The binder, a nanobody, covered a mostly helical face of a RelE/ParE family type II toxin from Bacteroidota, where hydrophobic side chains lie among charged ones and a short strand runs along one edge.

Target sequence: MELKFTQYAIAHLVETVELTFSGATMKKREEVMDRVLEATRRLLEWPNAGQVETWMEGREHIYRRLVVGNFKVIYRVDGETIYITDIFDARQNPGRMKG

Starting nanobody: QVQLQESGGGLVQAGGSLRLSCAASGSISSESAITWYRQAPGKQREWVATMLYNGRKFYASSVEGRFTLSRDNAKNTVYLQMNSLKPEDTAVYYCNLYSGGRQYWGQGTQVTVSS

Predicted complex (target, then binder):
């Protein structure tokens, strides 16, 4: 199993951490980002750990979500590869998600 | 306002190496994300690699293991070390800085890999 991130997922993670932790130290922002990214590695062992993302039903692939604190991680499994397609704060508008 | 300048492109034979630089006119803070893209004639712009401000690096599958990101904050410069170059790597390479919710683009530097 391989874990791959889309450019959009990485960009959205950066944006979300900047917005949510704007008053925090750089070290705190790094810790939050590392927590989210480390949690995604568990999918290599448990690819179906995330719940099916129902608002994305009808797309070509089945998308799942993993929750890490206030963050949602949106992903799909395609053969031997896990694609992380979005990462965002769960309290933000779902319309910002990308599959 | 941040301005970016790419350099280090050129002509190289397949199997060779180049190091691209992306120099910023303003401070590259540790709160920035720096991304390299490339675009070959007649093709869509393609993501190459991203360095996050926590130092974590991500690479497109086509370049993983051959390309390496690094940063020199004292020089406000990010580097893309490109090894084992292939003709398919021929493109204009652009750096992009994401900071404070905004994107800043360089003008690009040409890389040509001959067979």
């Amino acid at each position: 199993m391989e874990l791959k991130f889309t450019q959009y997922a990485i960009a959205h993670l950066v944006e979300t951490v900047e917005l949510t932790f704007s008053g925090a130290t750089m070290k705190k922002r790094e810790e939050v980002m590392d927590r989210v990214l480390e949690a995604t590695r568990r999918l290599l062992e448990w690819p179906n750990a995330g719940q099916v993302e129902t608002w994305m039903e009808g797309r070509e692939h089945i998308y799942r979500r993993l929750v890490v604190g206030n963050f949602k991680v949106i992903y799909r499994v395609d053969g031997e590869t896990i694609y992380i397609t979005d990462i965002f704060d769960a309290r933000q508008n779902p319309g910002r998600m990308k599959g | 306002q941040v301005q970016l300048q790419e350099s280090g492109g050129g002509l190289v034979q397949a199997g060779g190496s180049l190091r691209l630089s992306c120099a910023a006119s303003g401070s590259i803070s540790s709160e920035s994300a720096i991304t390299w893209y490339r675009q070959a004639p007649g093709k869509q712009r393609e993501w190459v690699a991203t360095m996050l401000y926590n130092g974590r690096k991500f690479y497109a599958s086509s370049v993983e293991g051959r390309f390496t990101l690094s940063r020199d904050n004292a020089k406000n410069t990010v580097y893309l070390q490109m090894n084992s170059l292939k003709p398919e790597d021929t493109a204009v390479y652009y750096c992009n800085l994401y900071s404070g919710g905004r994107q800043y683009w360089g003008q690009g530097t040409q890389v040509t890999v001959s067979s």

All structures and effects on binding described here came from computation rather than experiment. Numbering runs sequentially along each chain, without an antibody scheme. Each step changed the reference, meaning the best design up to that point.

## Step 1: CDR3

The binder's tyrosine 98 was changed to lysine and glycine 100 to arginine. The tyrosine had packed against target Val14, Glu15 and Glu18, and the glycine backbone had hydrogen-bonded to Glu18. The variant was predicted to bind more strongly and became the reference. Both new residues only grazed the target, so positive charge near its glutamates may explain the gain.

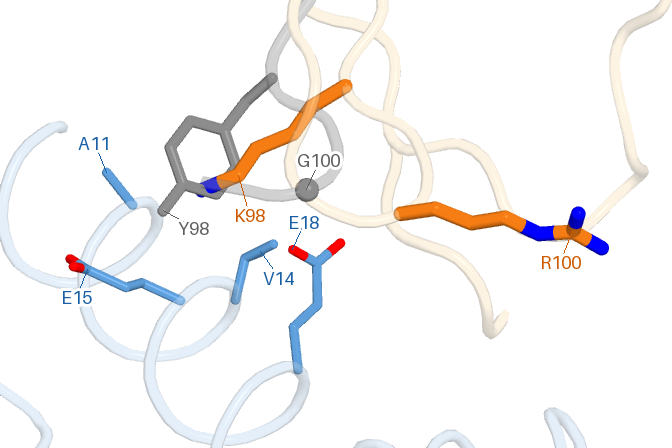
Tyrosine 98 to lysine and glycine 100 to arginine near Val14, Glu15 and Glu18, with old side chains gray, new ones orange and target residues blue. Each close-up shows one of several predicted models, with close polar atoms joined by dashes; the description keeps to bonds found in a majority of the models.

## Step 2: CDR2

Tyrosine 53, which lay against target Met26 and Met33, became aspartate, and phenylalanine 58, against target Phe5, Ile10 and Leu37, became glycine. Modelled binding moved downward, and the pair was dropped. No reliable pose emerged, perhaps because a hydrophobic anchor was gone, though either change could have been responsible.

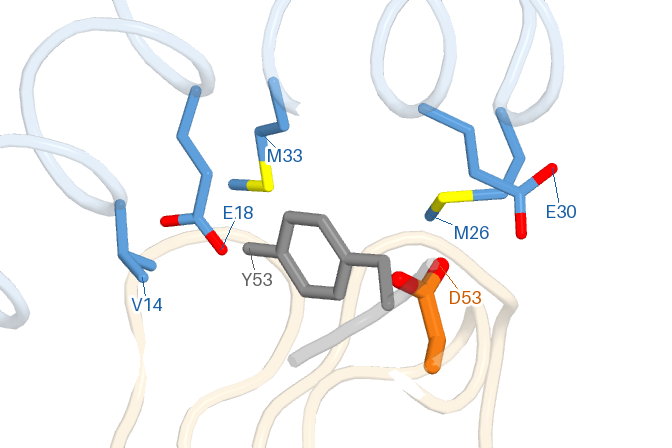
Tyrosine 53 to aspartate, overlaid on the earlier pose, near target Met26, Glu30 and Met33.

## Step 3: Position 56

Arginine 56, salt-bridged to target Asp34 and Glu38 and resting on Leu37, became glutamine. The model suggested that affinity stayed where it was, so the reference stood. Glutamine kept only the Leu37 contact, implying that the salt bridges added little.

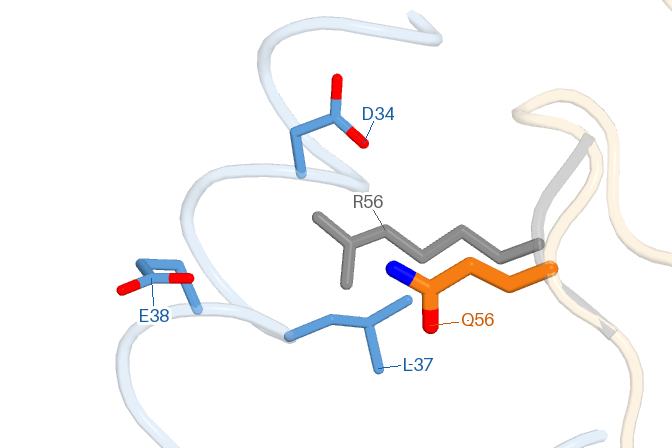
Arginine 56 to glutamine beside target Asp34, Leu37 and Glu38.

## Step 4: Position 58

Phenylalanine 58, seated on target Phe5, Ile10 and Leu37, became valine. Our model estimated that this greatly diminished binding, and phenylalanine stayed. The variant could not be placed with confidence. Valine is hydrophobic too, but was probably too short to span the patch.

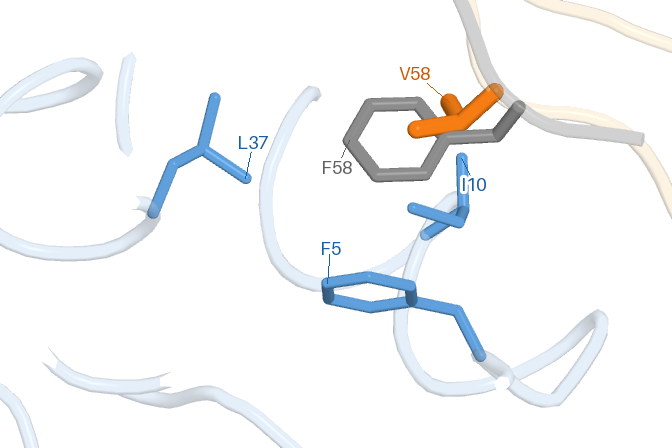
Phenylalanine 58 to valine with target Phe5, Ile10 and Leu37.

## Step 5: Positions 56 and 58

Arginine 56 became leucine and phenylalanine 58 became arginine, replacing the partners of target Asp34 and Glu38 and of the Phe5 patch. The variant seemed, in the model, to bind about as strongly as the reference, and was not kept.

The pose shifted: Arg58 salt-bridged to target Asp34 and packed on Leu37, while Leu56 met Glu30. The binder's framework gained contacts with target Thr6 and Gln7 as others were lost, so a different arrangement apparently compensated for the missing ring.

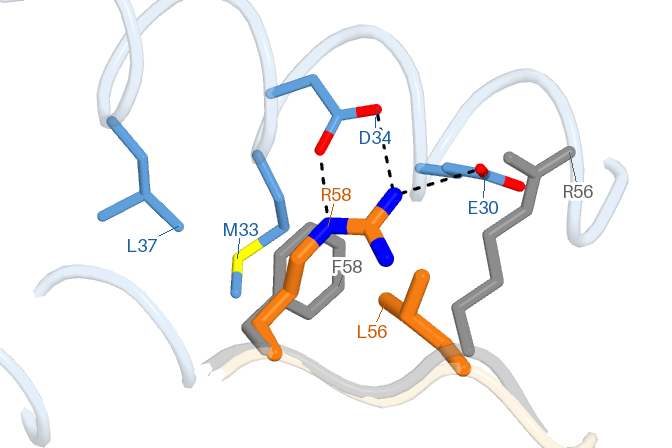
Phenylalanine 58 to arginine and arginine 56 to leucine near target Glu30, Asp34 and Leu37, with the old binder overlaid on the new pose.

## Step 6: Positions 31 and 53

Glutamate 31, against target Met26, became phenylalanine, and tyrosine 53, against Met26 and Met33, became glycine. Per the model, binding moved sharply upward, making this the reference.

Phe31 only brushed target Met26 and Glu30, Gly53 brushed Glu30, and the binder's Leu52 left Met33. These sparse contacts do not explain the gain. Removing negative charge or bulk near Glu30 may have helped, but neither change was tested alone.

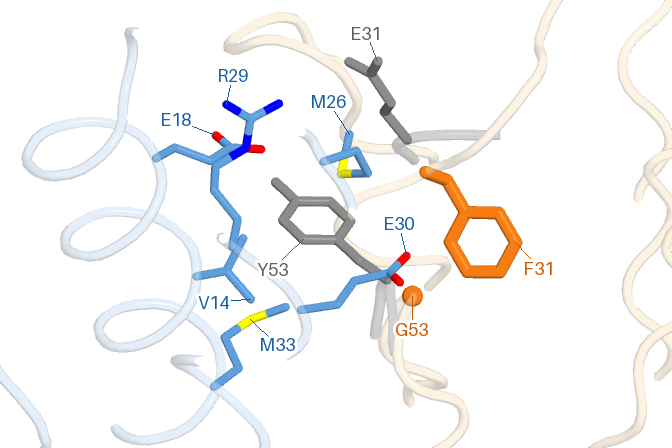
Tyrosine 53 to glycine and glutamate 31 to phenylalanine near target Met26, Glu30 and Met33.

## Step 7: Positions 53 and 98

Glycine 53, just reaching target Glu30, became threonine, and lysine 98, skimming Ala11, Val14 and Glu15, became leucine. Predicted affinity was lower than before, and both were discarded. Thr53 packed on target Met26 and hydrogen-bonded to Glu30, while Leu98 packed on Val14. Crowding at 53 or the lost charge may have outweighed these contacts.

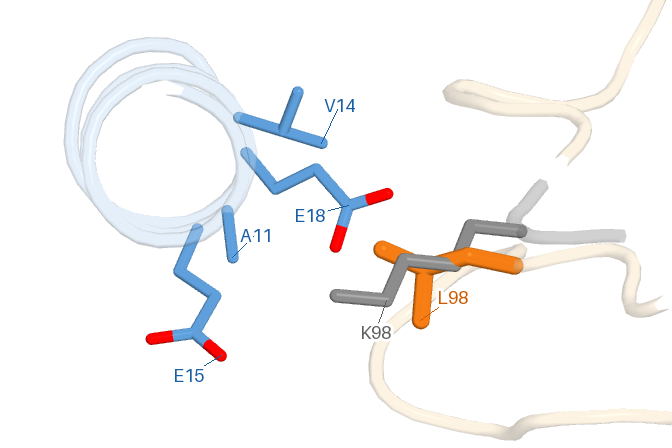
Lysine 98 to leucine beside target Ala11, Val14, Glu15 and Glu18.

## Step 8: Positions 53 and 58

Glycine 53, near target Glu30, became leucine, and phenylalanine 58, on the Phe5 patch, became tyrosine. Our model estimated diminished binding, leaving the reference in place. Leu53 packed on target Met26 and Glu30, and Tyr58 kept the ring's partners. Bulk at 53 or a hydroxyl in hydrophobic surroundings could have been the cost.

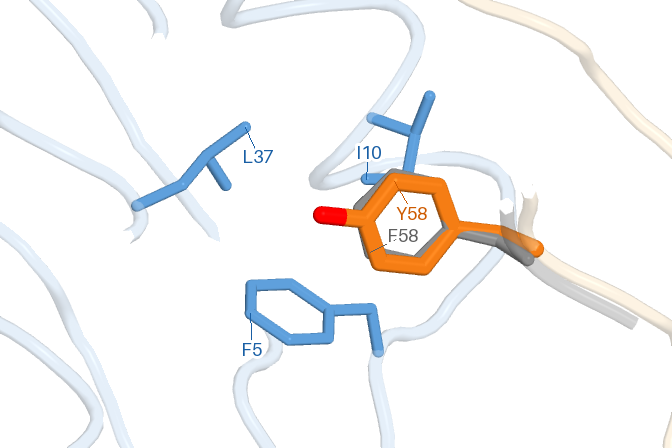
Phenylalanine 58 to tyrosine with target Phe5, Ile10 and Leu37.

## Step 9: Positions 30 and 58

Serine 30, at the edge of target Met26, became leucine, and phenylalanine 58, on the Phe5 patch, became valine. The variant was predicted to bind far less strongly and was set aside. It had no dependable pose, echoing valine alone in step 4.

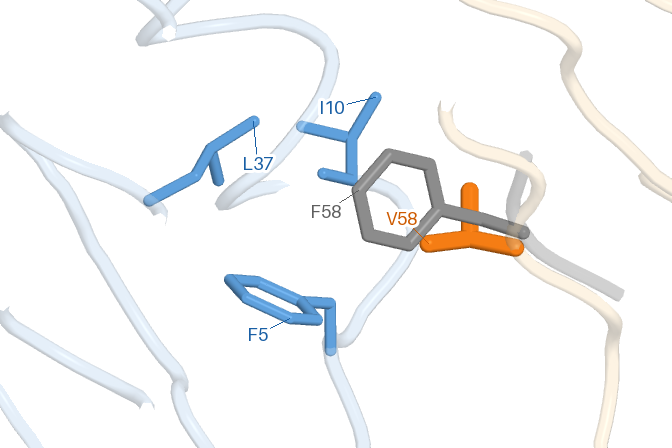
Phenylalanine 58 to valine near target Phe5, Ile10 and Leu37.

## Step 10: Position 58

Phenylalanine 58, covering target Phe5, Ile10 and Leu37, became tryptophan. Modelled binding moved steeply downward, so phenylalanine remained. Tryptophan touched the same residues, leaving the loss unexplained by contacts; its larger ring may have fitted poorly.

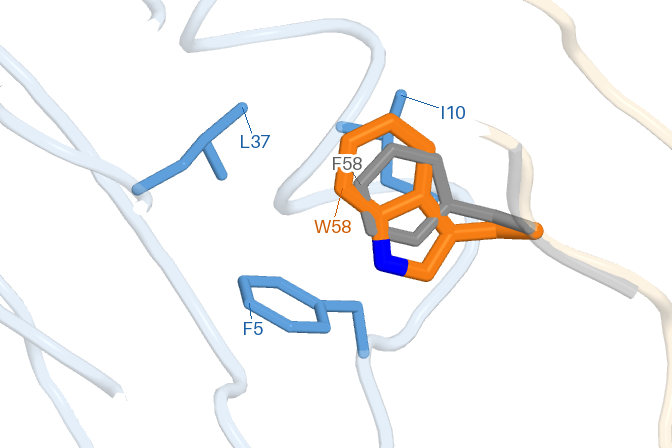
Phenylalanine 58 to tryptophan with target Phe5, Ile10 and Leu37.

## Step 11: Positions 31 and 99

Phenylalanine 31, lightly touching target Met26 and Glu30, became asparagine, and serine 99, lightly touching Glu18 and Met26, became aspartate. The model suggested lower affinity, and neither was kept. The binder's Lys98 gained a salt bridge to target Glu15, but Asp99 sat by Glu18, where repulsion is plausible. Asn31 still grazed Met26, with less hydrophobic surface to offer.

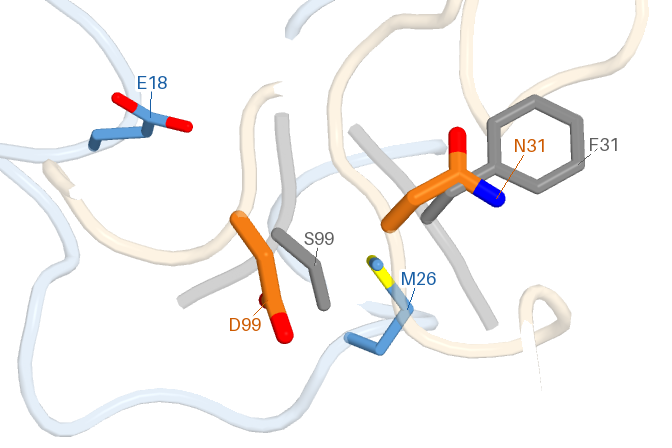
Phenylalanine 31 to asparagine and serine 99 to aspartate near target Glu18 and Met26.

## Step 12: Position 56

Arginine 56, paired with target Asp34 and Glu38 and lying on Leu37, became tryptophan. Our model estimated that this boosted binding, and the variant became the reference. Trp56 hydrogen-bonded to target Asp34 and packed on Leu37, Glu38 and Arg41, while the binder's Trp47 reached Ile10. As glutamine had made no difference, the broad ring probably mattered more than losing the charge.

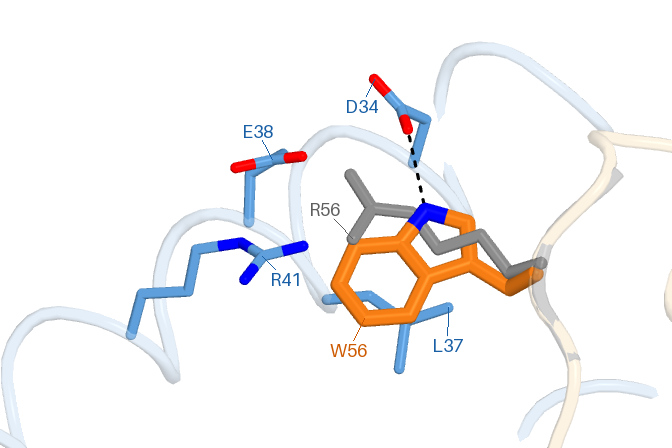
Arginine 56 to tryptophan among target Asp34, Leu37, Glu38 and Arg41.

## Step 13: Positions 29 and 54

Serine 29, without a lasting target contact, became lysine, and asparagine 54, packed on target Glu30 and bonded to its backbone, became glutamine. Predicted binding was about as strong as that of the reference, which stayed. Lys29 found no steady partner. Gln54 kept the Glu30 contacts and added a hydrogen bond to Asp34, perhaps too exposed to matter.

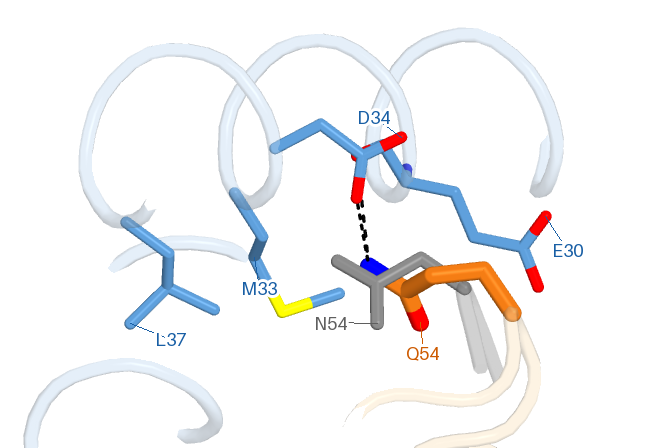
Asparagine 54 to glutamine near target Glu30 and Asp34.

## Step 14: Position 33

Alanine 33, in slight contact with target Val14, became aspartate. Per the model, binding moved downward, and alanine was retained. Asp33 still grazed Val14, but the binder's Ser32 lost its hydrogen bond to target Glu18. A carboxylate was probably ill-suited to these hydrophobic and acidic neighbours.

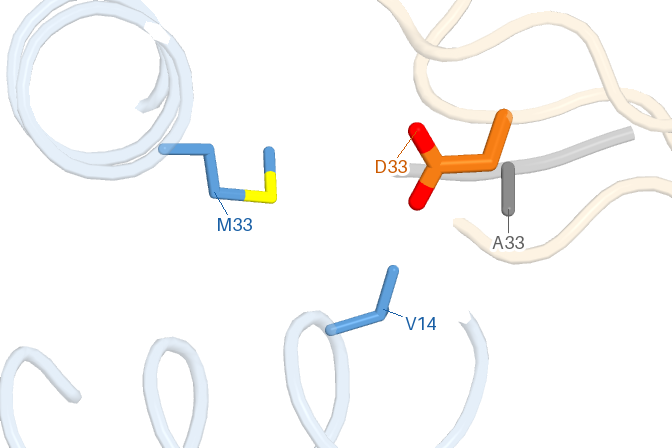
Alanine 33 to aspartate near target Val14 and Met33.

## Step 15: Positions 50 and 53

Threonine 50, against target Ile10, became serine, and glycine 53, near Glu30, became phenylalanine. The model put affinity lower than before, so both were dropped. Phe53 packed on target Met26, Arg29, Glu30 and Met33, and the binder's Leu52 gained contacts. However, Ser50 lost Ile10 and Trp56 lost its bond to Asp34, which may have cost more.

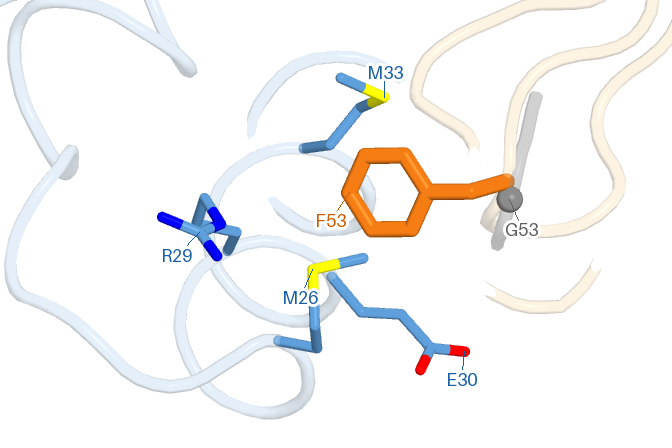
Glycine 53 to phenylalanine with target Met26, Arg29, Glu30 and Met33.

## Step 16: CDR3

Lysine 98, skimming target Val14, Glu15 and Glu18, became serine, and arginine 100, close to the like-charged target Arg29, became tyrosine. Our model estimated no change in binding, and the reference held. Ser98 made only faint contacts, while Tyr100 packed on target Met26 and Arg29 and bonded to Glu18 through its backbone. Packing and reduced repulsion may have offset the lost attraction to the glutamates.

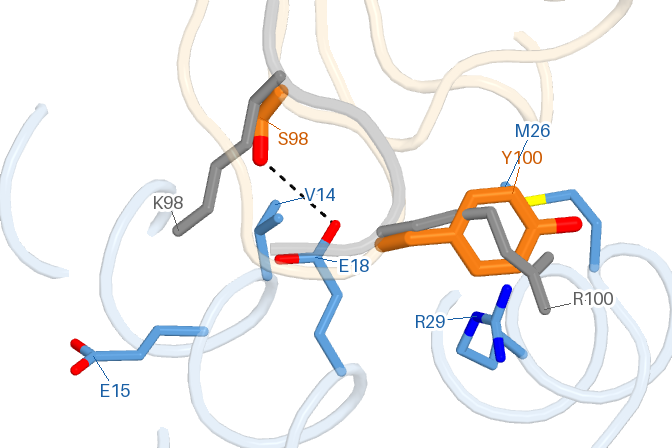
Arginine 100 to tyrosine and lysine 98 to serine near target Glu15, Glu18, Met26 and Arg29.

## Step 17: Positions 32 and 54

Serine 32, hydrogen-bonded to target Glu18, became methionine, and asparagine 54, bonded to the Glu30 backbone, became valine. The variant was predicted to bind about as strongly and was not adopted. Met32 packed broadly on target Val14, Val17, Glu18, Met26, Arg29 and Met33, and Val54 on Glu30 and Asp34, apparently an even trade for the hydrogen bonds.

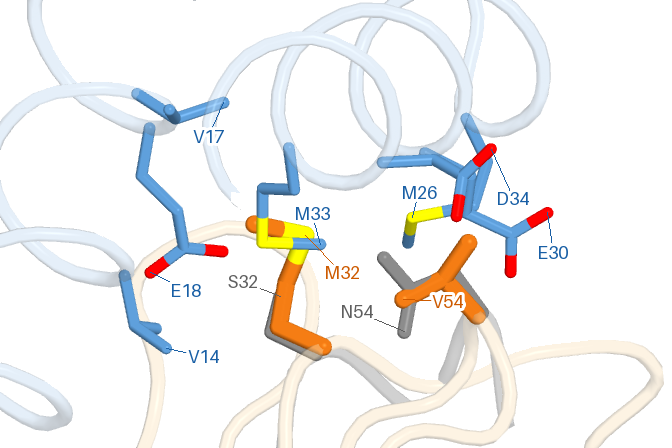
Serine 32 to methionine and asparagine 54 to valine near target Val14, Glu18, Glu30 and Asp34.

## Step 18: Positions 30 and 58

Serine 30, bordering target Met26, became aspartate, and phenylalanine 58, on the Phe5 patch, became tyrosine. Modelled binding moved far downward, and the pair was discarded. Asp30 salt-bridged to target Arg29 and Tyr58 kept the ring's partners, but the binder's Trp47 lost Ile10. Tyrosine, shared with step 8, is a suspect, though it was never isolated.

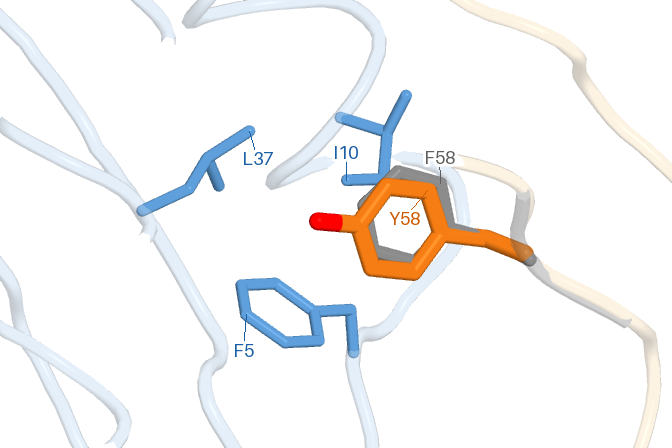
Phenylalanine 58 to tyrosine beside target Phe5, Ile10 and Leu37.

## What the predictions favor

The best design came from step 12 and carried Phe31, Gly53, Trp56, Lys98 and Arg100. It was predicted to bind far more strongly than the start, in a confident pose.

Final nanobody: QVQLQESGGGLVQAGGSLRLSCAASGSISSFSAITWYRQAPGKQREWVATMLGNGWKFYASSVEGRFTLSRDNAKNTVYLQMNSLKPEDTAVYYCNLKSRGRQYWGQGTQVTVSS

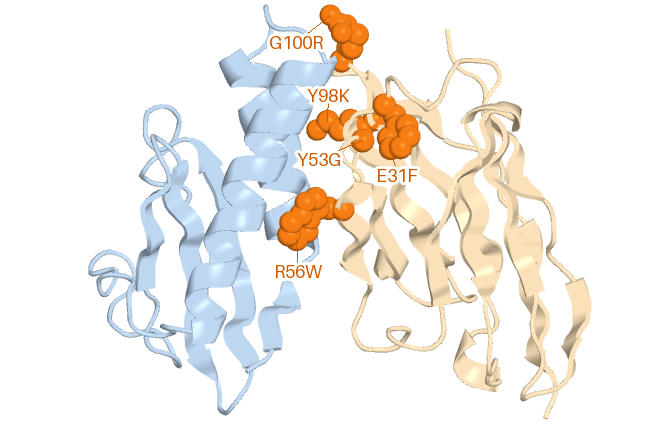
The final complex, with the target pale blue, the binder pale orange and changed side chains as orange spheres.

The predictions favor a hydrophobic anchor on target Phe5, Ile10 and Leu37: phenylalanine at binder position 58, supported by Trp47 and Thr50. Beside it, they favor tryptophan at 56, covering the helix from target Asp34 to Arg41. Polar contacts surround this core, from binder Tyr37 to target Gln7, Glu64 to Lys4, Asn54 to Glu30, and Ser32 and the Gly101 backbone to Glu18. Positions 32 and 54 tolerated a joint hydrophobic replacement.

Glycine at 53 with phenylalanine at 31, and positive charge at 98 and 100, were favored as pairs, although serine and tyrosine served equally in CDR3. The predictions argue against smaller or larger substitutes at 58 in this pose, aspartate at 33 and, less certainly, aspartate at 99 or a side chain at 53. Extra contacts alone were a poor guide to predicted affinity.